# Reading an antibody interface on a DUF3168 protein

The starting design was an antibody Fv, modelled with its VH loops spread over the helices and an adjoining loop of a DUF3168 domain-containing protein from Cohnella sp. AR92, and with VL at the edge. All structures and binding outcomes here were computed, not measured.

Target: MNFEEALTYELETIPGLSGKVYPISTPGKGAPYAQYQSSFGRQDKALAGHLVSKSIEGEINLFAKSYGELKDLENVAIALIVGFEQRTIGDDGPFVYEITYEQPVEMFESAPKLHRCVISFNVHI

Starting Fv: VH: QVHLVQSGAEVKEPGSSVTVSCKASGGLFRILGISWVRQAPGQGLEWMGGIYILYGITTSAQRFQGRVTFTADESTTTVYMDLSSLRSDDTAVYYCARIDGLYGVYDDSDSSIYFDSWGQGTLVTVSS VL: EIVMTQSPATLSLSSGERATLSCRASRSVGDDLAWYQQKPGQAPRLLIYDASNRFTGFSARFAGSGSGTEFTLTISSLQSEDSAIYYCQQGNSKSPPTFGQGTKVEIK

Numbering runs sequentially along each chain, not by an antibody scheme. Binder residues are marked VH or VL.

CDR-H1 lay on a hydrophobic patch formed by target Ile14, Val76, Ala79 and Leu80. CDR-H3 hydrogen-bonded to the target stretch from Glu12 to Ser18 and reached target Asp72, while VL Asp50 formed a salt bridge with target Lys20. Each round was compared with the parent sequence, the best design up to that point.

## CDR-H1 and the CDR-H3 loop

Round 1 combined VH Gly26Pro, VH Tyr106Leu and VL Tyr49Leu. The glycine had grazed target Tyr9 and Thr13, the VH tyrosine had rested on target Asp72, and the VL tyrosine on target Lys20. The set was predicted to be tolerated, without a gain, and was not kept. The proline met target Tyr9 and Asp91, VH Leu106 still reached target Asp72, and VL Leu49 mostly let go of the lysine. Small gains and losses may have cancelled.

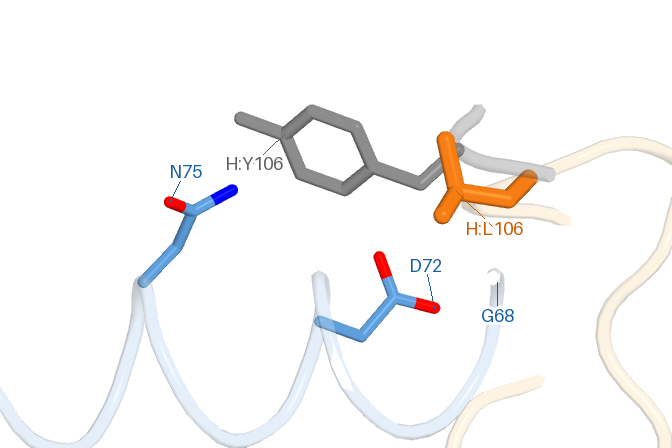
VH Tyr106Leu near target Gly68, Asp72 and Asn75, with the old side chain gray, the new one orange and the target blue. Dashes in these pictures mark polar contacts in a single prediction; the text goes by what most predictions agree on, which may be fewer bonds.

Round 2 paired VH Leu28Phe with VH Tyr106Phe, replacing contacts with target Leu80 and Asp72, respectively. Computed binding stayed about level, so the parent sequence stood. VH Phe28 extended to target Gly83 and Arg87, and VH Phe106 kept its contact, suggesting that the tyrosine hydroxyl mattered little.

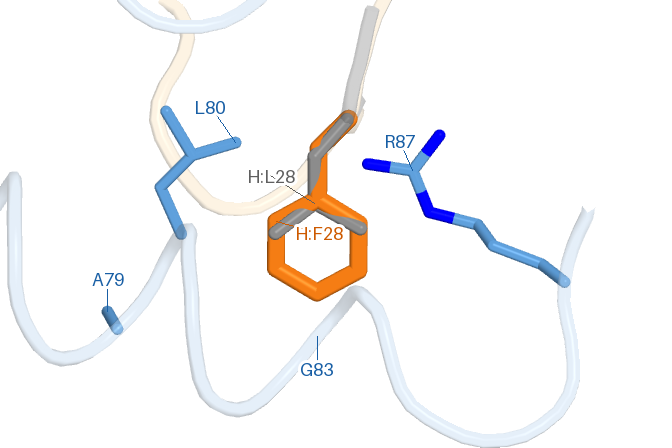
VH Leu28Phe beside target Ala79, Leu80, Gly83 and Arg87.

Round 3 tried VH Ser109His, where the serine had only skimmed target Ser66 and Glu69. It ranked better and became the parent sequence. The histidine made no lasting target contact in this model, so the contacts did not explain the gain.

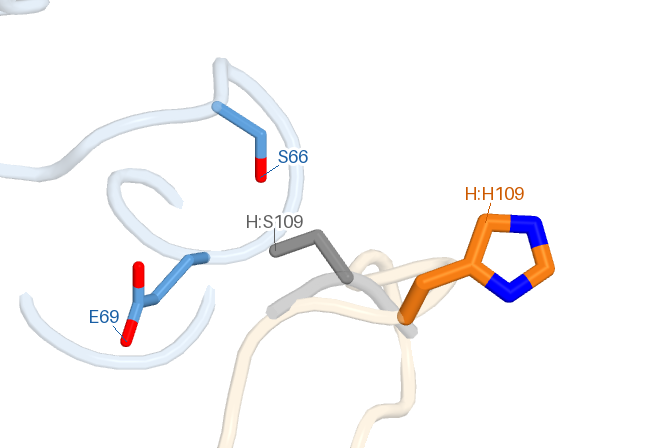
VH Ser109His near target Ser66 and Glu69.

Round 4 brought VH Arg30Lys, Ile99Asp and Val105Ile. The arginine had no stable target partner, the isoleucine brushed target Pro15, and the valine lay against target Asp72 with a backbone hydrogen bond. The calculation favored the trio, and all three were carried forward. None gained a direct contact, and VH Ile105 lost those of the valine. However, VH Tyr52 and Asp100 now leaned on target Pro15, and VH Asp100 added a backbone-to-backbone hydrogen bond with target Gly16, while VH Leu54 left the hydrophobic patch. The Fv may have settled better on the target loop, though no single swap could be credited.

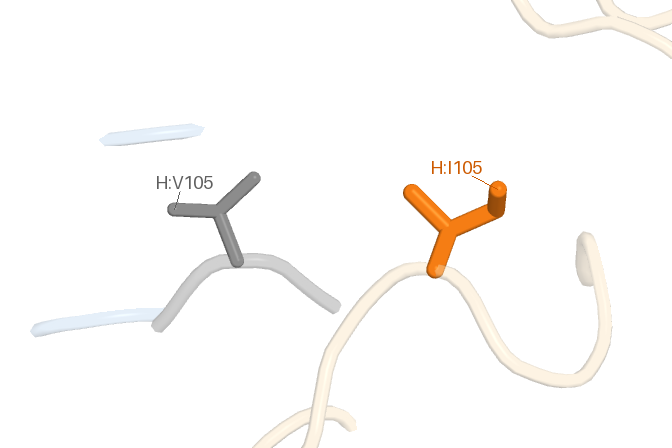
VH Val105Ile, with the old binder laid onto the new pose and no target residue close enough to draw.

Round 5 tested VH Leu28Phe, Tyr106Gly and Asp116Thr. The old residues had touched target Leu80 and Gly83, rested on target Asp72, and hydrogen-bonded to target Ser18, in that order. Computed binding went down sharply, and the set was dropped. The phenylalanine still covered its patch, but the glycine lost target Asp72 and the threonine lost the hydrogen bond. Since VH Phe28 had been tolerated in round 2, the other two swaps were the likelier causes.

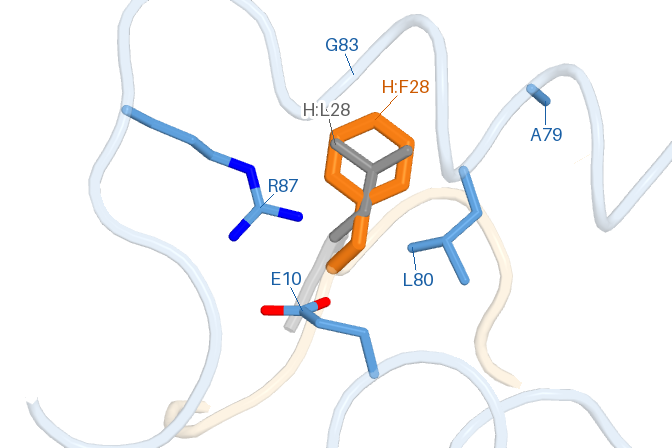
VH Leu28Phe among target Glu10, Ala79, Leu80, Gly83 and Arg87.

Round 6 combined VH Leu28Val, Asp99Tyr and Ser111Ala. The leucine had covered target Leu80 and Gly83, the aspartate had grazed target Pro15, and the serine had hydrogen-bonded to target Glu69. This design ranked far worse and was discarded. The valine reached only target Leu80, the alanine lost its contact, and VH Asp100 gave up several links to the target loop. The bulky tyrosine next door may have displaced it, but the three effects could not be separated.

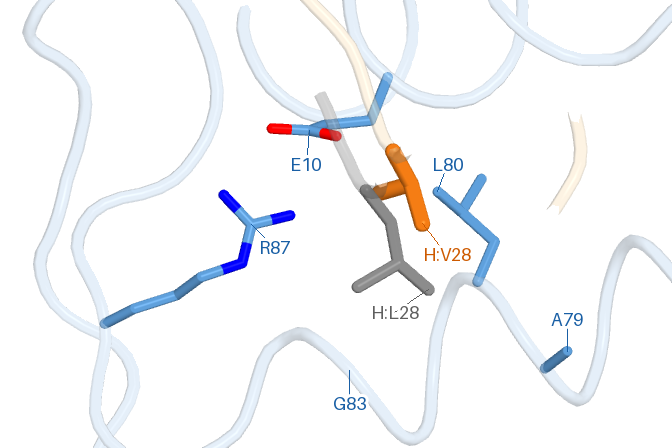
VH Leu28Val near target Glu10, Ala79, Leu80, Gly83 and Arg87.

## Around the target's hydrophobic patch and Pro15 loop

Round 7 made one swap, VH Tyr55Trp, at a CDR-H2 residue that had lightly touched target Asn75. It was predicted to be strongly damaging and was not retained. The tryptophan gained contact with target Val76, yet VH Asp100 came away from target Pro15. Fitting the larger ring may have shifted the Fv at the expense of a more useful contact.

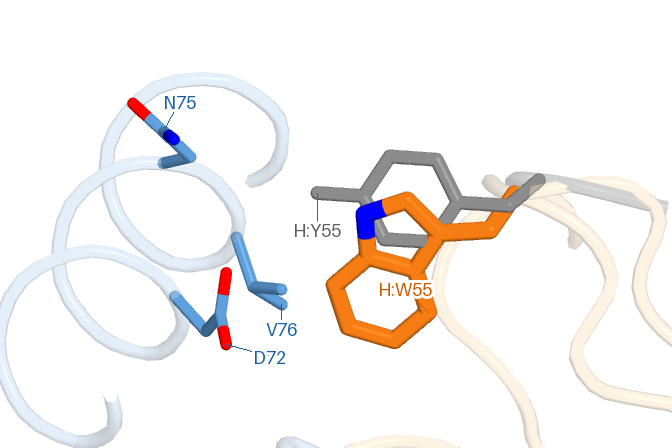
VH Tyr55Trp beside target Asp72, Asn75 and Val76.

In round 8, VH Gly27His put a side chain where the glycine had passed close to target Tyr9, Glu10 and Arg87. The calculation heavily disfavored it, leaving the parent sequence unchanged. The Fv could no longer be placed reliably on the target. Perhaps there was no room for a ring, or CDR-H1 needed a backbone shape that glycine adopts most easily.

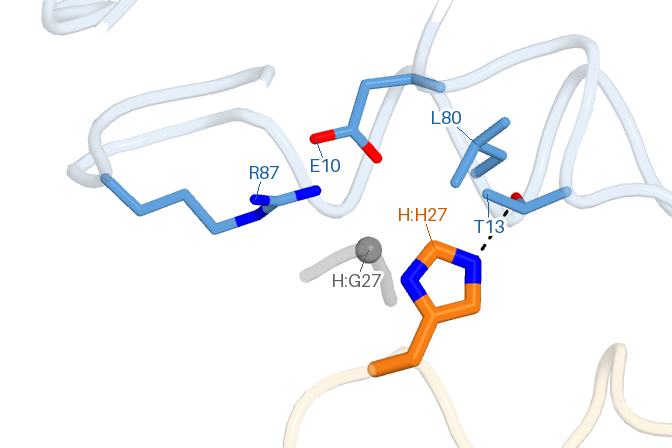
VH Gly27His near target Glu10, Thr13, Leu80 and Arg87.

Round 9 tested VH Asp100Gln. The aspartate had nestled against target Pro15, Gly16 and Ser18, hydrogen-bonding to the backbone of target Gly16, Leu17 and Ser18. Computed binding fell steeply, and the aspartate stayed. No dependable binding orientation emerged for the variant. A short carboxylate is well suited to accepting hydrogen bonds from clustered backbone NH groups, and the longer, neutral glutamine probably could not reproduce that fit.

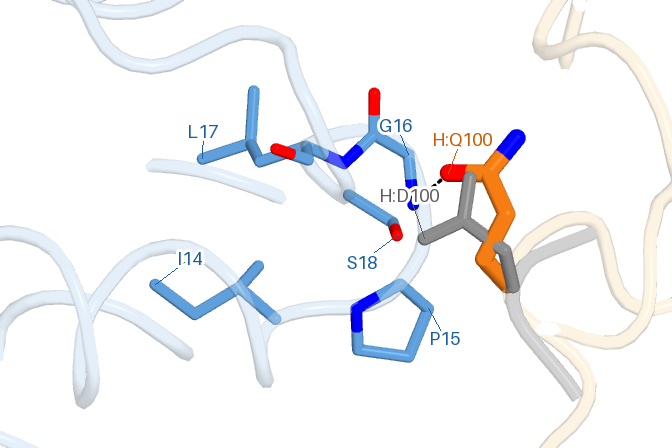
VH Asp100Gln at the target loop from Ile14 to Ser18.

Round 10 joined VH Leu28Pro to VH Asp99Ile, which restored the starting residue there. The leucine had lain on target Leu80 and Gly83, and the aspartate at the fringe of target Pro15. The pair ranked much worse and was set aside. The proline touched target Thr13 and Leu80, and the whole Fv shifted, with VH Tyr52 leaving target Pro15 and VH Arg98 losing its bond to target Glu12. Proline may have bent CDR-H1, or the reversion may have undone part of round 4.

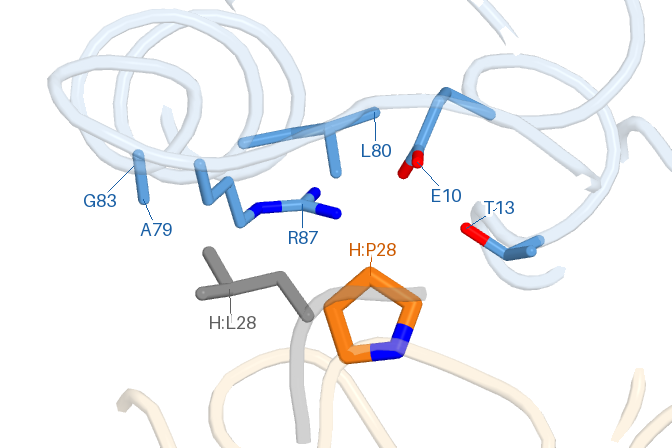
VH Leu28Pro among target Glu10, Thr13, Ala79, Leu80, Gly83 and Arg87.

Round 11 tried VH Tyr52Phe, removing the hydroxyl from a ring that sat on target Pro15. The swap was computed to be favorable and entered the parent sequence. The phenylalanine kept that contact and added target Val76, while VH Ile31 traded target Leu80 for Thr13. A purely nonpolar ring probably suited the space between proline and valine better.

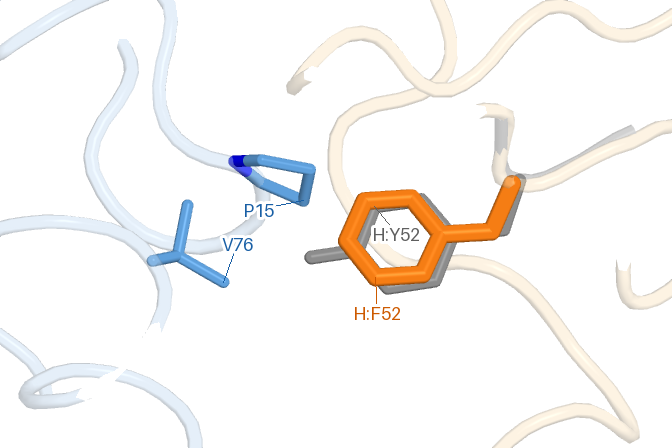
VH Tyr52Phe with target Pro15 and Val76.

## CDR-H3, CDR-H1 and the VL edge

Round 12 paired VH Ser111Ala with VH Tyr114Arg. The serine had touched target Pro32 and bonded to target Glu69 through both side chain and backbone. The tyrosine had lain against target Ser18, hydrogen-bonding to its backbone. Computed binding went up, and both swaps were kept. The alanine lost only the side-chain bond, and the arginine preserved the tyrosine's contacts, although it brought positive charge near target Lys20. The contacts offered no clear reason for the gain, but VH Ala111 now looked unlikely to explain round 6 alone.

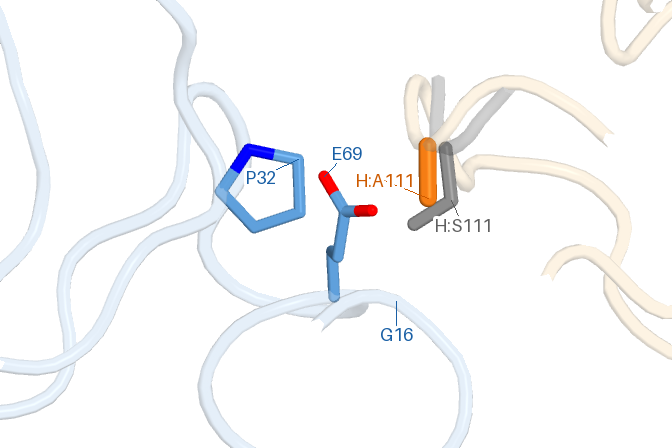
VH Ser111Ala near target Gly16, Pro32 and Glu69.

Round 13 combined VH Leu28Arg, at the contact with target Leu80 and Gly83, and VH Asp100Glu, at the hydrogen bonds to the target loop. The pair was strongly disfavored by the calculation and was dropped. The prediction gave no trustworthy arrangement of the complex. Arginine put charge on a nonpolar patch, while glutamate kept the charge of aspartate but, like glutamine, added a carbon. Either could have been responsible.

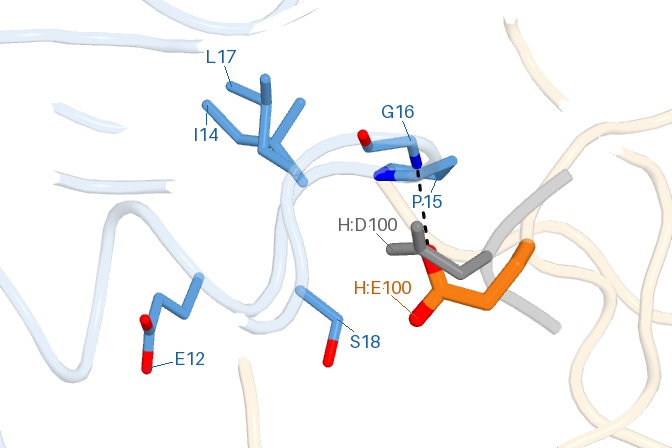
VH Asp100Glu near target Glu12 and the loop from Ile14 to Ser18.

Round 14 tested VH Leu28Asp alone, again replacing the contact with target Leu80 and Gly83. It ranked far below the parent sequence, which stayed. The aspartate only skimmed the patch, and new contacts between VH Lys30 and target Ala79 did not compensate. Losing hydrophobic cover and placing a carboxylate near target Glu10 were plausible costs.

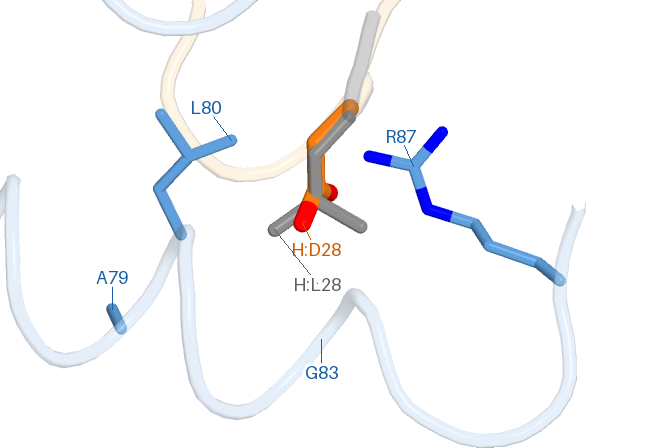
VH Leu28Asp beside target Ala79, Leu80, Gly83 and Arg87.

Round 15 introduced VH Tyr106Glu and Asp110Pro. The tyrosine had rested on target Asp72. The aspartate had touched target Lys65 and made a backbone hydrogen bond to target Glu69, despite their like charges. The combination was predicted to be highly damaging and was not adopted. The glutamate lost contact, the proline merely brushed target Glu69, and VH Asp108 left target Gly68. Repulsion from target Asp72 and proline's lack of a backbone NH could both have loosened this part of CDR-H3.

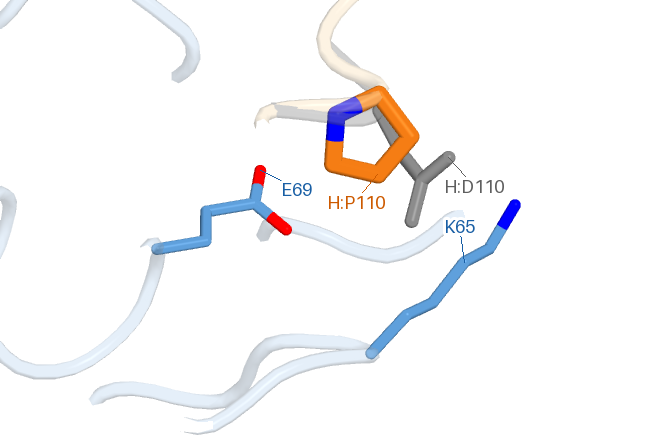
VH Asp110Pro near target Lys65 and Glu69.

Round 16 tried VL Phe55Val, where the ring had made glancing contact with target Ser18. The ranking was essentially unchanged, and the phenylalanine remained. The valine did not reach the target, suggesting that this peripheral contact contributed little.

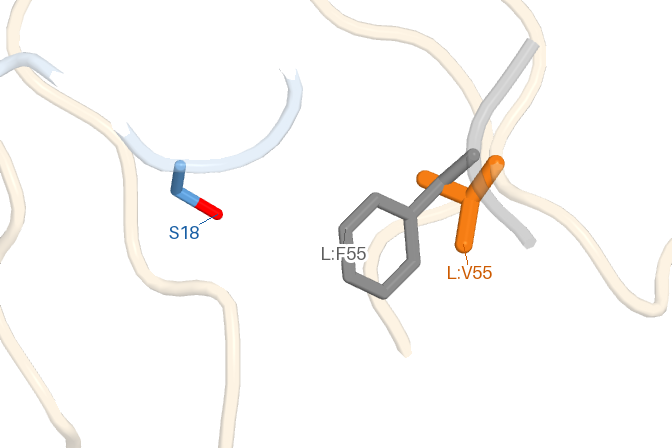
VL Phe55Val near target Ser18.

## The interface as a whole

The best design was the one from round 12, carrying VH Arg30Lys, Tyr52Phe, Ile99Asp, Val105Ile, Ser109His, Ser111Ala and Tyr114Arg. It ranked far better than the start, with a confidently predicted interface. In this model VH His109 lay against target Glu69 and hydrogen-bonded to target Asp72, a possible late clue to round 3.

Final Fv: VH: QVHLVQSGAEVKEPGSSVTVSCKASGGLFKILGISWVRQAPGQGLEWMGGIFILYGITTSAQRFQGRVTFTADESTTTVYMDLSSLRSDDTAVYYCARDDGLYGIYDDHDASIRFDSWGQGTLVTVSS VL: EIVMTQSPATLSLSSGERATLSCRASRSVGDDLAWYQQKPGQAPRLLIYDASNRFTGFSARFAGSGSGTEFTLTISSLQSEDSAIYYCQQGNSKSPPTFGQGTKVEIK

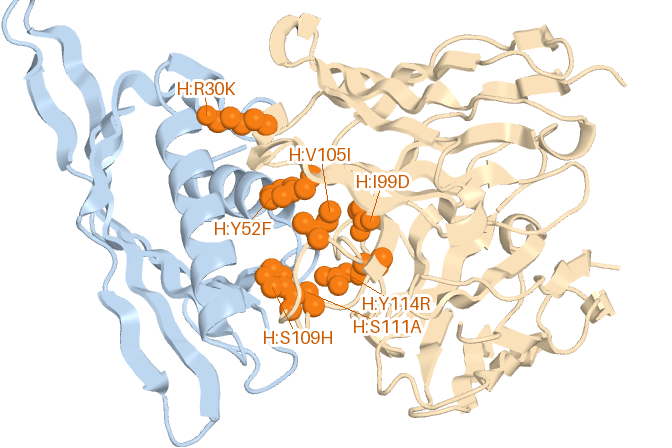
The final complex, with the target pale blue, the binder pale orange and side chains that differ from the start as orange spheres.

The predictions favored a close fit to the backbone of the target's Pro15 to Ser18 loop, centered on a short, acidic VH Asp100. VH Arg98, VH Asp116 and the VL Asp50 salt bridge flanked that contact. On the nonpolar surface, they favored phenylalanine at VH 52 against target Pro15 and Val76, and a sizeable hydrophobic residue such as leucine at VH 28 over target Leu80, with VH Ile31 alongside.

Along target Glu69 and Asp72, the better-ranked designs had histidine at VH 109, backbone hydrogen bonds from VH 110 and 111, and a tyrosine at VH 106, where leucine and phenylalanine also seemed tolerated. The calculations argued against added bulk at VH 27 or 55, a longer side chain at VH 100 and an acid at VH 28. Less certainly, because these swaps came in groups, they also disfavored proline at VH 28 or 110 and glycine or glutamate at VH 106.